The target was ArsD from Lentisphaerota, annotated as a transcriptional repressor of the arsenical resistance operon. The site comprised a stretch of strand, neighbouring helices and a loop near the C-terminus, where hydrophobic side chains lay among many acidic ones.

Target sequence: MKTLKIYDPPMCCSTGVCGPSVNSELVSFAGTVNGLKKAGINVERYNLSQQPQAFVMNPEVQRFLKEKGQQGLPIIFFNDDVAFEGRYPSRQELLDIVNIDSFPSENCKCKEGSKCCSGN

Starting binder, a 125-residue nanobody: QVQLVESGGGSVQAGGSLRLSCVASGDTYSIDLFGWFRQAPGKEREGVAALSTRTGTPYYADSVKGRFTVSLDNAKNTVYLQMNSLKPEDTALYYCAADSLLAAFFRDPERIQYWGQGTQVTVSA

A model of the two together, with the target as the first chain:
């Protein structure tokens, strides 16, 4: 099962608008996460202000916070390996990580007995 | 700081075997991923194999799957690459790499935090 675990910094505004601006990075990331959920990825998402116990209960997150503080968030895990920290990945970055089978080599995989890399 | 020192390179006939070693030293507690990249003359650097020290998950390029094995000796802080059934196209400078992020190995190798100096592997026909 593919699992994405997202630990957000404390959020005082759900939209990222704690002042005159909109946080477009957070809006874009929320859309990507919703798309992954619809595609069947198991997603757990927590933030420090609303789910502090989730941070306490994860030893890797505790270690991360001790070393880098809250300003080092977010920290994002794929199947218990740290995939990203300190920023929100783009849609393509998340897709690349959740579809890891091997080191990237081409845009497509050849199937046995089929033509490959014609997938325009 | 983490230092990575590779060894075990050399020349071998096609079909032969070599074992590369990478000794990690320094503050390695924050490093969860160790891996191997290679660069042949006139080509881009490419990922070969990586190992998560937290999950034990190995990752391999398709071109080496079934022939190469990455492993770790925790007591020696040493990551190995066992290379079997070597081919002339495996000729390259092999680098040990370390980082804590999957994205560095699979998406953005230029973000890799620590690199070794490389060890040459030459496979003759």
């Amino acid at each position: 099962m593919k699992t994405l675990k997202i630990y957000d910094p404390p959020m005082c505004c759900s939209t990222g608008v704690c002042g005159p601006s909109v946080n477009s990075e957070l809006v874009s990331f929320a859309g990507t996460v919703n798309g992954l959920k619809k595609a069947g990825i198991n997603v757990e998402r927590y933030n420090l202000s609303q789910q502090p116990q989730a941070f306490v209960m994860n030893p890797e997150v505790q270690r991360f916070l001790k070393e880098k503080g809250q300003q080092g968030l977010p920290i994002i895990f794929f199947n218990d390996d740290v995939a990203f920290e300190g920023r929100y990945p783009s849609r393509q970055e998340l897709l690349d990580i959740v579809n890891i089978d091997s080191f990237p080599s081409e845009n497509c995989k050849c199937k046995e007995g089929s033509k490959c890399c014609s997938g325009n | 700081q983490v230092q990575l020192v590779e060894s075990g390179g050399g020349s071998v006939q096609a079909g032969g075997s070599l074992r590369l070693s990478c000794v990690a030293s320094g503050d390695t507690y924050s490093i969860d991923l160790f891996g191997w990249f290679r660069q042949a003359p006139g080509k881009e650097r490419e990922g070969v194999a990586a190992l998560s020290t937290r999950t034990g998950t190995p990752y391999y390029a398709d071109s080496v799957k079934g022939r190469f094995t990455v492993s770790l000796d925790n007591a020696k802080n040493t990551v190995y690459l066992q290379m079997n059934s070597l081919k002339p196209e495996d000729t390259a400078l092999y680098y040990c790499a370390a980082d804590s992020l999957l994205a560095a190995f699979f998406r953005d190798p230029e973000r890799i935090q620590y690199w070794g100096q490389g060890t040459q592997v030459t496979v003759s026909a």

All structures and changes in binding described here came from computation, not experiment. Residues were numbered sequentially along each chain, not by an antibody scheme. Each variant was made from, and compared with, the best design so far, termed the baseline. All replacements were in the binder.

The first variant, Ser52Val with Asp108Met, was predicted to bind much worse and yielded no reliable complex. Ser52 in CDR2 had hydrogen-bonded to target Asp81, which a valine side chain cannot do. Losing this bond may have outweighed any benefit of removing the CDR3 Asp108 charge from beside target Glu93.

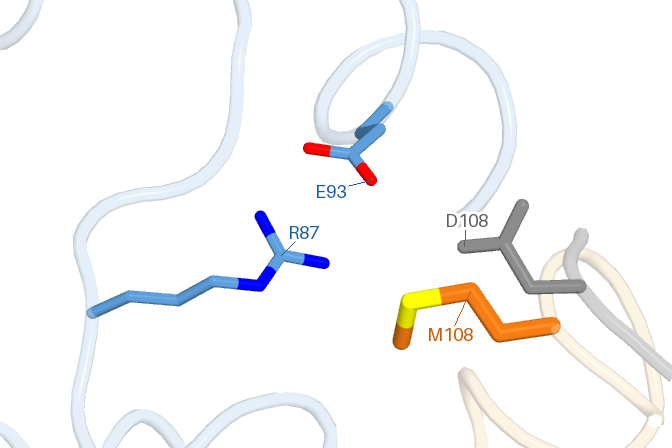
Asp108Met near target Arg87 and Glu93, with the old side chain in gray, the new one in orange and target residues in blue. Each close-up shows one of several predicted models, with close polar atoms joined by dashes; the description keeps to bonds found in a majority of the models.

Arg54Leu with Ser100Leu also had a strongly negative predicted effect, and the binder could not be placed with confidence. Arg54 in CDR2 had rested against target Glu60 and hydrogen-bonded to the backbone of Asp80, while Ser100 in CDR3 only grazed target Val82 and Glu85. Both leucines plausibly suited these acidic surroundings poorly.

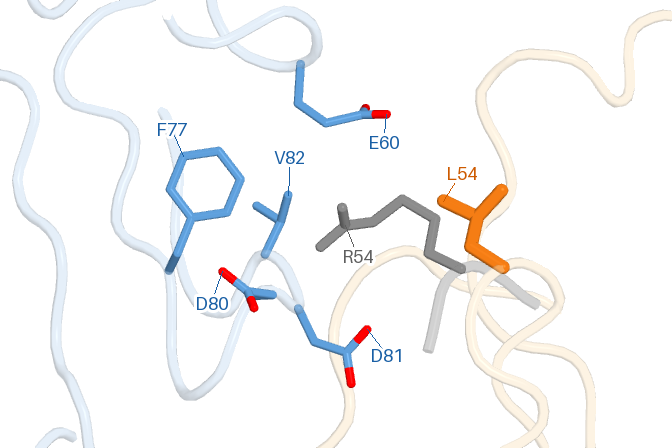
Arg54Leu, laid onto the earlier design's pose, near target Glu60, Asp80 and Asp81.

Combining Tyr29Asn, Ala50Ile and Arg54Lys gave much worse predicted binding and no dependable model. The original residues had touched target Glu67, Phe103 and Glu60, respectively. Lysine kept the charge at position 54 but lacked arginine's broad hydrogen-bonding group; its effect could not be separated from that of shrinking position 29 or enlarging position 50.

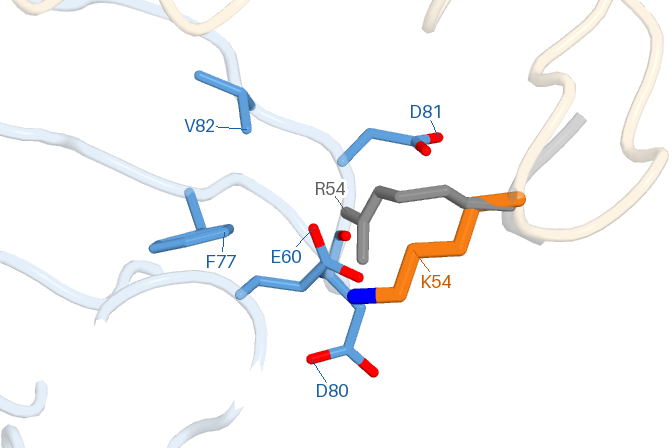
Arg54Lys, laid onto the earlier design's pose, beside target Glu60 and Asp80.

For Tyr29Asn, Leu101Phe and Arg111Tyr together, the predicted effect was strongly negative, again without a settled pose. Leu101 in CDR3 had lain along target residues Val82 to Glu85, where a rigid ring might fit poorly. The variant also removed the CDR1 tyrosine from target Glu67 and a like-charge pairing of Arg111 with target Arg87, so the cause remained open.

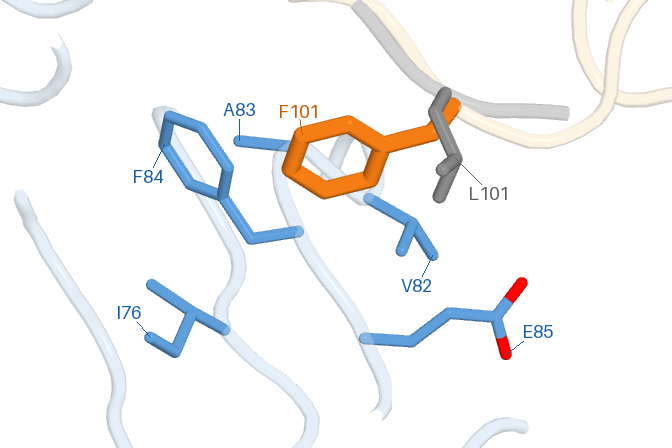
Leu101Phe, laid onto the earlier design's pose, along target Val82 to Glu85.

A variant carrying Leu101Gly and Leu102Arg was predicted to bind far worse, with no credible docking position. Leu102 in CDR3 had contacted target Phe78, Asp81, Ala83 and Ile97, and its backbone had hydrogen-bonded to that of Val82. Arginine probably placed a charge in a largely hydrophobic patch, while glycine may have loosened the loop.

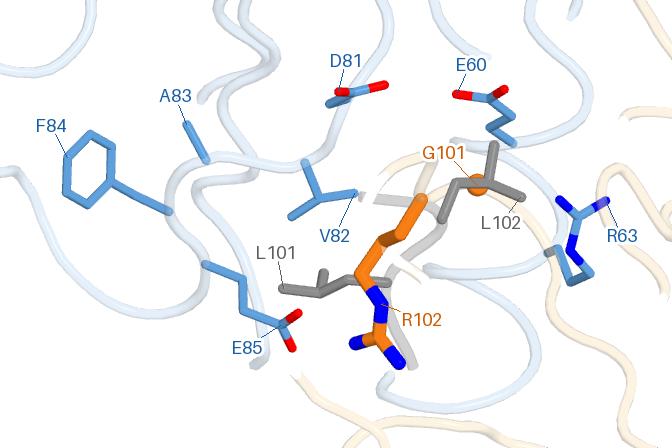
Leu101Gly and Leu102Arg near target Asp81 to Glu85.

Leu101Ser alone left predicted binding essentially unchanged and was not kept. Serine retained only target Val82 of the leucine's partners, while binder Tyr29 gained a contact with target Arg63. A large side chain at position 101 thus seemed dispensable in this baseline.

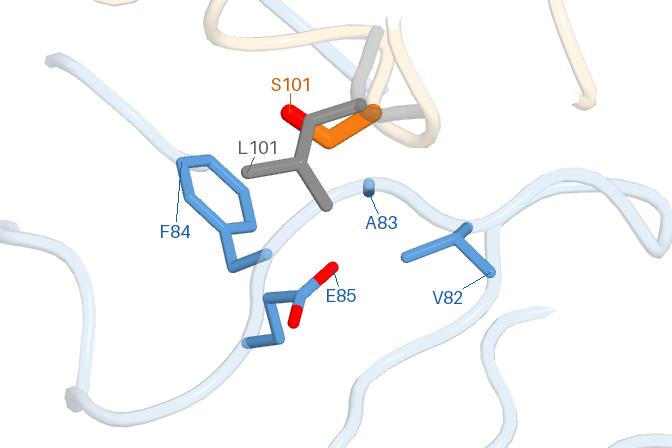
Leu101Ser beside target Val82, Ala83, Phe84 and Glu85.

With Asp32Arg, the binder was predicted to bind much better, and this variant became the baseline. The CDR1 aspartate had sat close to the like charge of target Glu60. Arginine formed salt bridges with both Glu60 and Glu85 and lay against Val82, so the gain most likely came from turning repulsion into attraction.

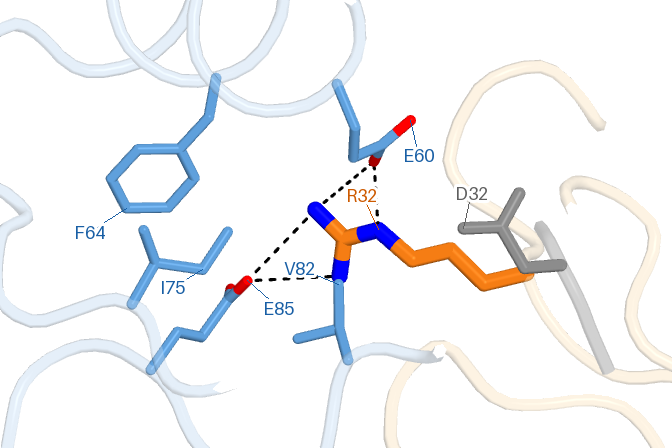
Asp32Arg with target Glu60, Val82 and Glu85.

The predicted effect of Ala50Pro with Thr57Ile was strongly negative, and no trustworthy complex emerged. In CDR2, Ala50 had touched target Phe103, and Thr57 had only brushed target Asp81. Proline may have distorted the strand leading into the loop, although it was not tested alone.

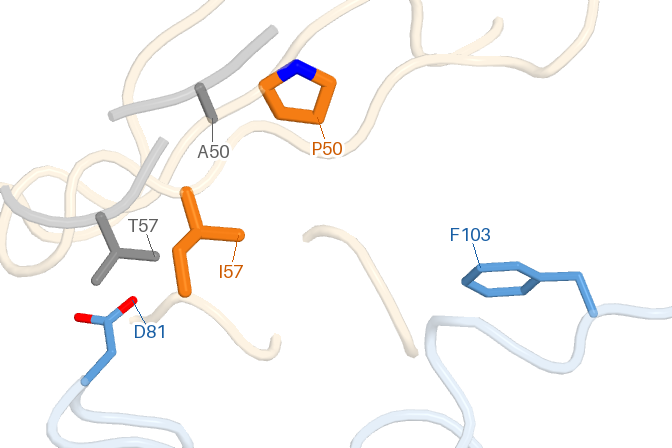
Ala50Pro and Thr57Ile with target Asp81 and Phe103.

Ser100Arg, Leu102Ile and Asp108Tyr, made together, were predicted to give far worse binding. Arg100 formed salt bridges with target Glu67 and Glu85, albeit near Lys68, and Tyr108 lay on target Glu93 and hydrogen-bonded to Asp96. Against these apparent gains, Ile102 exchanged side-chain contact with target Val82 for Ile97, and binder Thr55 and Asp62 lost contacts with target Asp81 and Ser102, respectively.

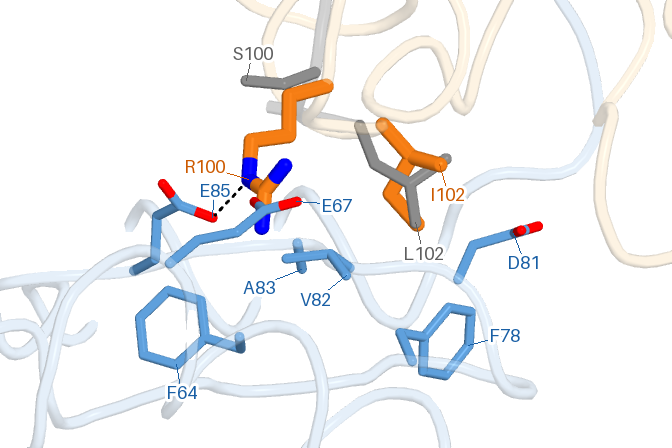
Ser100Arg and Leu102Ile near target Glu67, Phe78, Val82 and Glu85.

On its own, Leu102Ile had a large negative predicted effect, and so could have accounted for the preceding result. The backbone bond to target Val82 survived, but binder Arg32 lost its salt bridge with target Glu85, and binder Thr55 lost its hydrogen bond to target Asp81. Isoleucine branches closer to the backbone than leucine, which may have shifted the binder's seating on the strand.

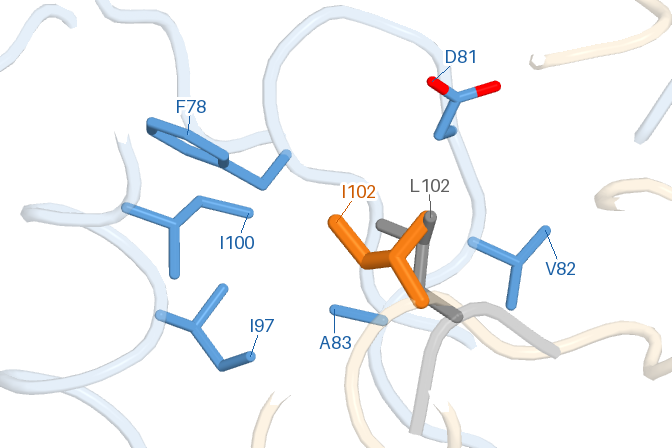
Leu102Ile among target Phe78, Val82, Ala83 and Ile97.

The variant with Ala103Leu and Asp108Tyr was predicted to bind better, and both CDR3 replacements were carried forward. Whereas alanine had touched only target Phe84, Leu103 also reached Glu93, Asp96 and Ile97 and made a backbone hydrogen bond with Ala83. Tyr108 replaced a repulsion from target Glu93 with packing and hydrogen-bonded to Asp96. Fuller coverage of this helix probably helped, though neither replacement could be credited alone.

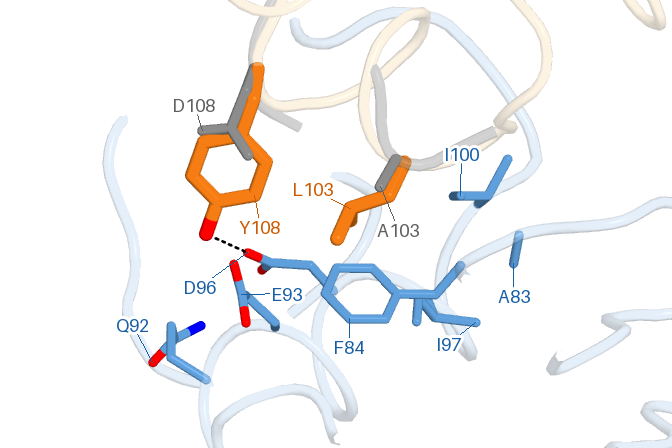
Ala103Leu and Asp108Tyr against target Phe84, Glu93, Asp96 and Ile97.

When Leu101Ser was introduced into this baseline, its predicted effect was negative. Serine kept contact with target Ala83 but gave up Phe84 and Glu85, and binder Arg107 lost a hydrogen bond to the backbone of target Ser102. A new bond from binder Ser100 to target Glu85 apparently did not compensate. Since the same replacement had been neutral earlier, the leucine's value seemed to depend on the surrounding interface.

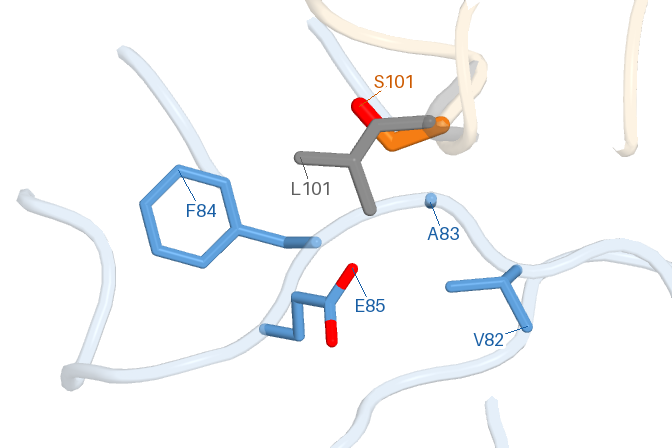
Leu101Ser near target Ala83, Phe84 and Glu85.

Thr57Val with Tyr108Val was predicted to bind much worse. Neither valine held a lasting contact with the target. Thr57 had been marginal, so losing the interactions of Tyr108 with target Glu93 and Asp96 was the likelier cause.

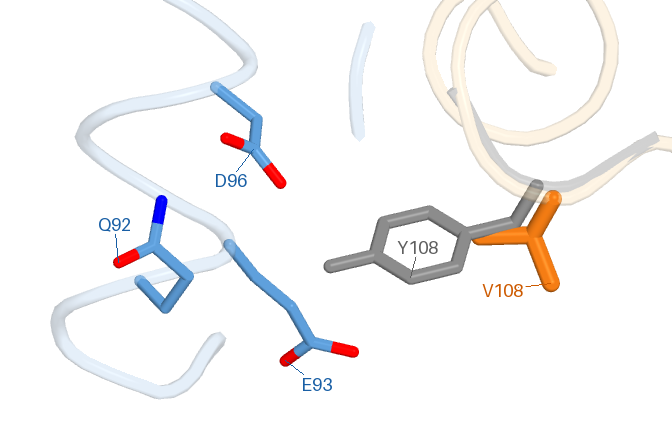
Tyr108Val near target Gln92, Glu93 and Asp96.

Leu102His with Phe105Val produced a strongly negative predicted effect and left the binder's position uncertain. Histidine introduced a polar ring where leucine had fitted against target Phe78, Val82 and Ala83, and valine removed the CDR3 ring that had met target Phe103. Either could have weakened the hydrophobic centre of the interface.

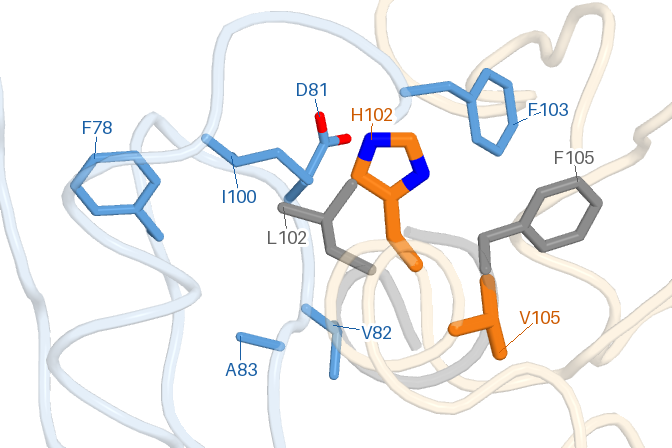
Leu102His and Phe105Val with target Phe78, Val82, Ala83 and Phe103.

For Pro58Thr, Ser100Arg and Phe105Tyr, the combined predicted effect was positive, and all three entered the baseline. Where serine had made scant contact, Arg100 bridged target Glu67 and Glu85, despite the nearby positive charge of Lys68. Tyr105 preserved the contact with target Phe103, although binder Ala50 lost it, and position 58 in CDR2 had no persistent contact before or after. The salt bridges were the most evident explanation, but were not isolated.

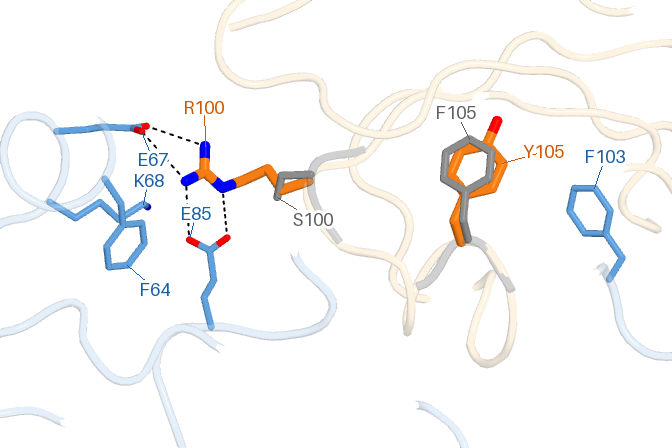
Ser100Arg and Phe105Tyr with target Glu67, Lys68, Glu85 and Phe103.

The single replacement Tyr108Thr led to much worse predicted binding and no reliable complex. Threonine retained a hydroxyl but was probably too short to cover target Glu93 and reach Asp96, consistent with the earlier valine variant.

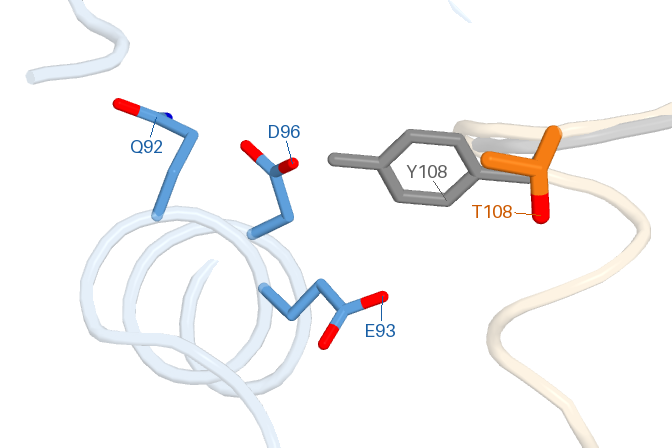
Tyr108Thr, laid onto the earlier design's pose, near target Glu93 and Asp96.

A variant with Leu101Ile and Leu103Tyr was predicted to bind far worse. Ile101 no longer touched target Phe84. Tyr103 kept the leucine's packing partners and added a hydrogen bond to target Asp96, but lost the backbone bond with Ala83, while binder Arg32 lost its contacts with target Val82 and Glu85. The altered shapes may have displaced CDR3 along the strand.

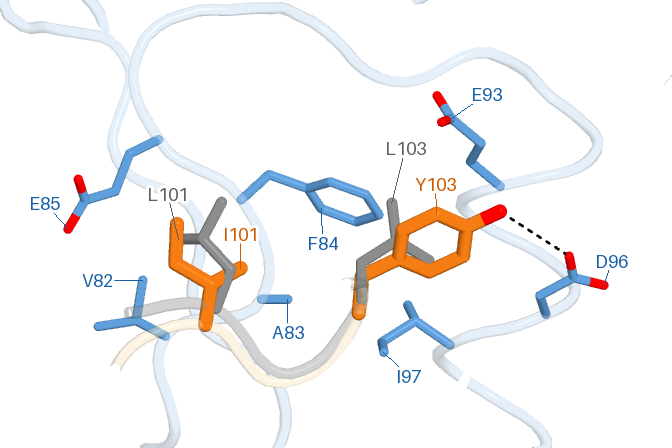
Leu101Ile and Leu103Tyr with target Ala83, Phe84, Glu85 and Asp96.

The best design overall carried Asp32Arg, Pro58Thr, Ser100Arg, Ala103Leu, Phe105Tyr and Asp108Tyr. It was predicted to bind much better than the starting nanobody, and its interface was modelled with confidence.

Final sequence: QVQLVESGGGSVQAGGSLRLSCVASGDTYSIRLFGWFRQAPGKEREGVAALSTRTGTTYYADSVKGRFTVSLDNAKNTVYLQMNSLKPEDTALYYCAADRLLLAYFRYPERIQYWGQGTQVTVSA

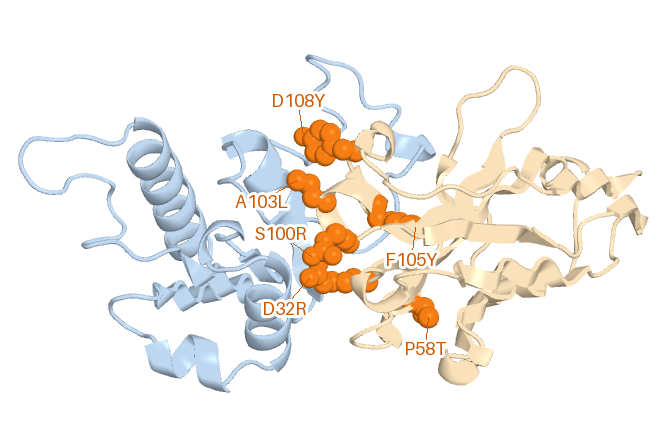
The whole final complex, with the target in pale blue, the binder in pale orange and side chains that differ from the start as orange spheres.

Overall, the predictions favored a hydrophobic CDR3 core flanked by partners for the target's acidic residues. The core comprised leucines at binder positions 101 to 103, with backbone hydrogen bonds to target Val82 and Ala83, and leucine was preferred even to isoleucine at 102. Around it, the favored design had arginine at 32 for target Glu60 and Glu85, arginine at 100 for Glu67 and Glu85, and tyrosine at 108 for Glu93 and Asp96. It also retained Ser52, Arg54 and Thr55 by target Glu60, Asp80 and Asp81, and aromatic residues at 105 and 106 against target Phe103, although these were not tested individually. The predictions argued against an acidic residue facing target Glu60, short side chains at 108, and changes to the leucine core that disturbed its backbone pairing or the neighbouring salt bridges.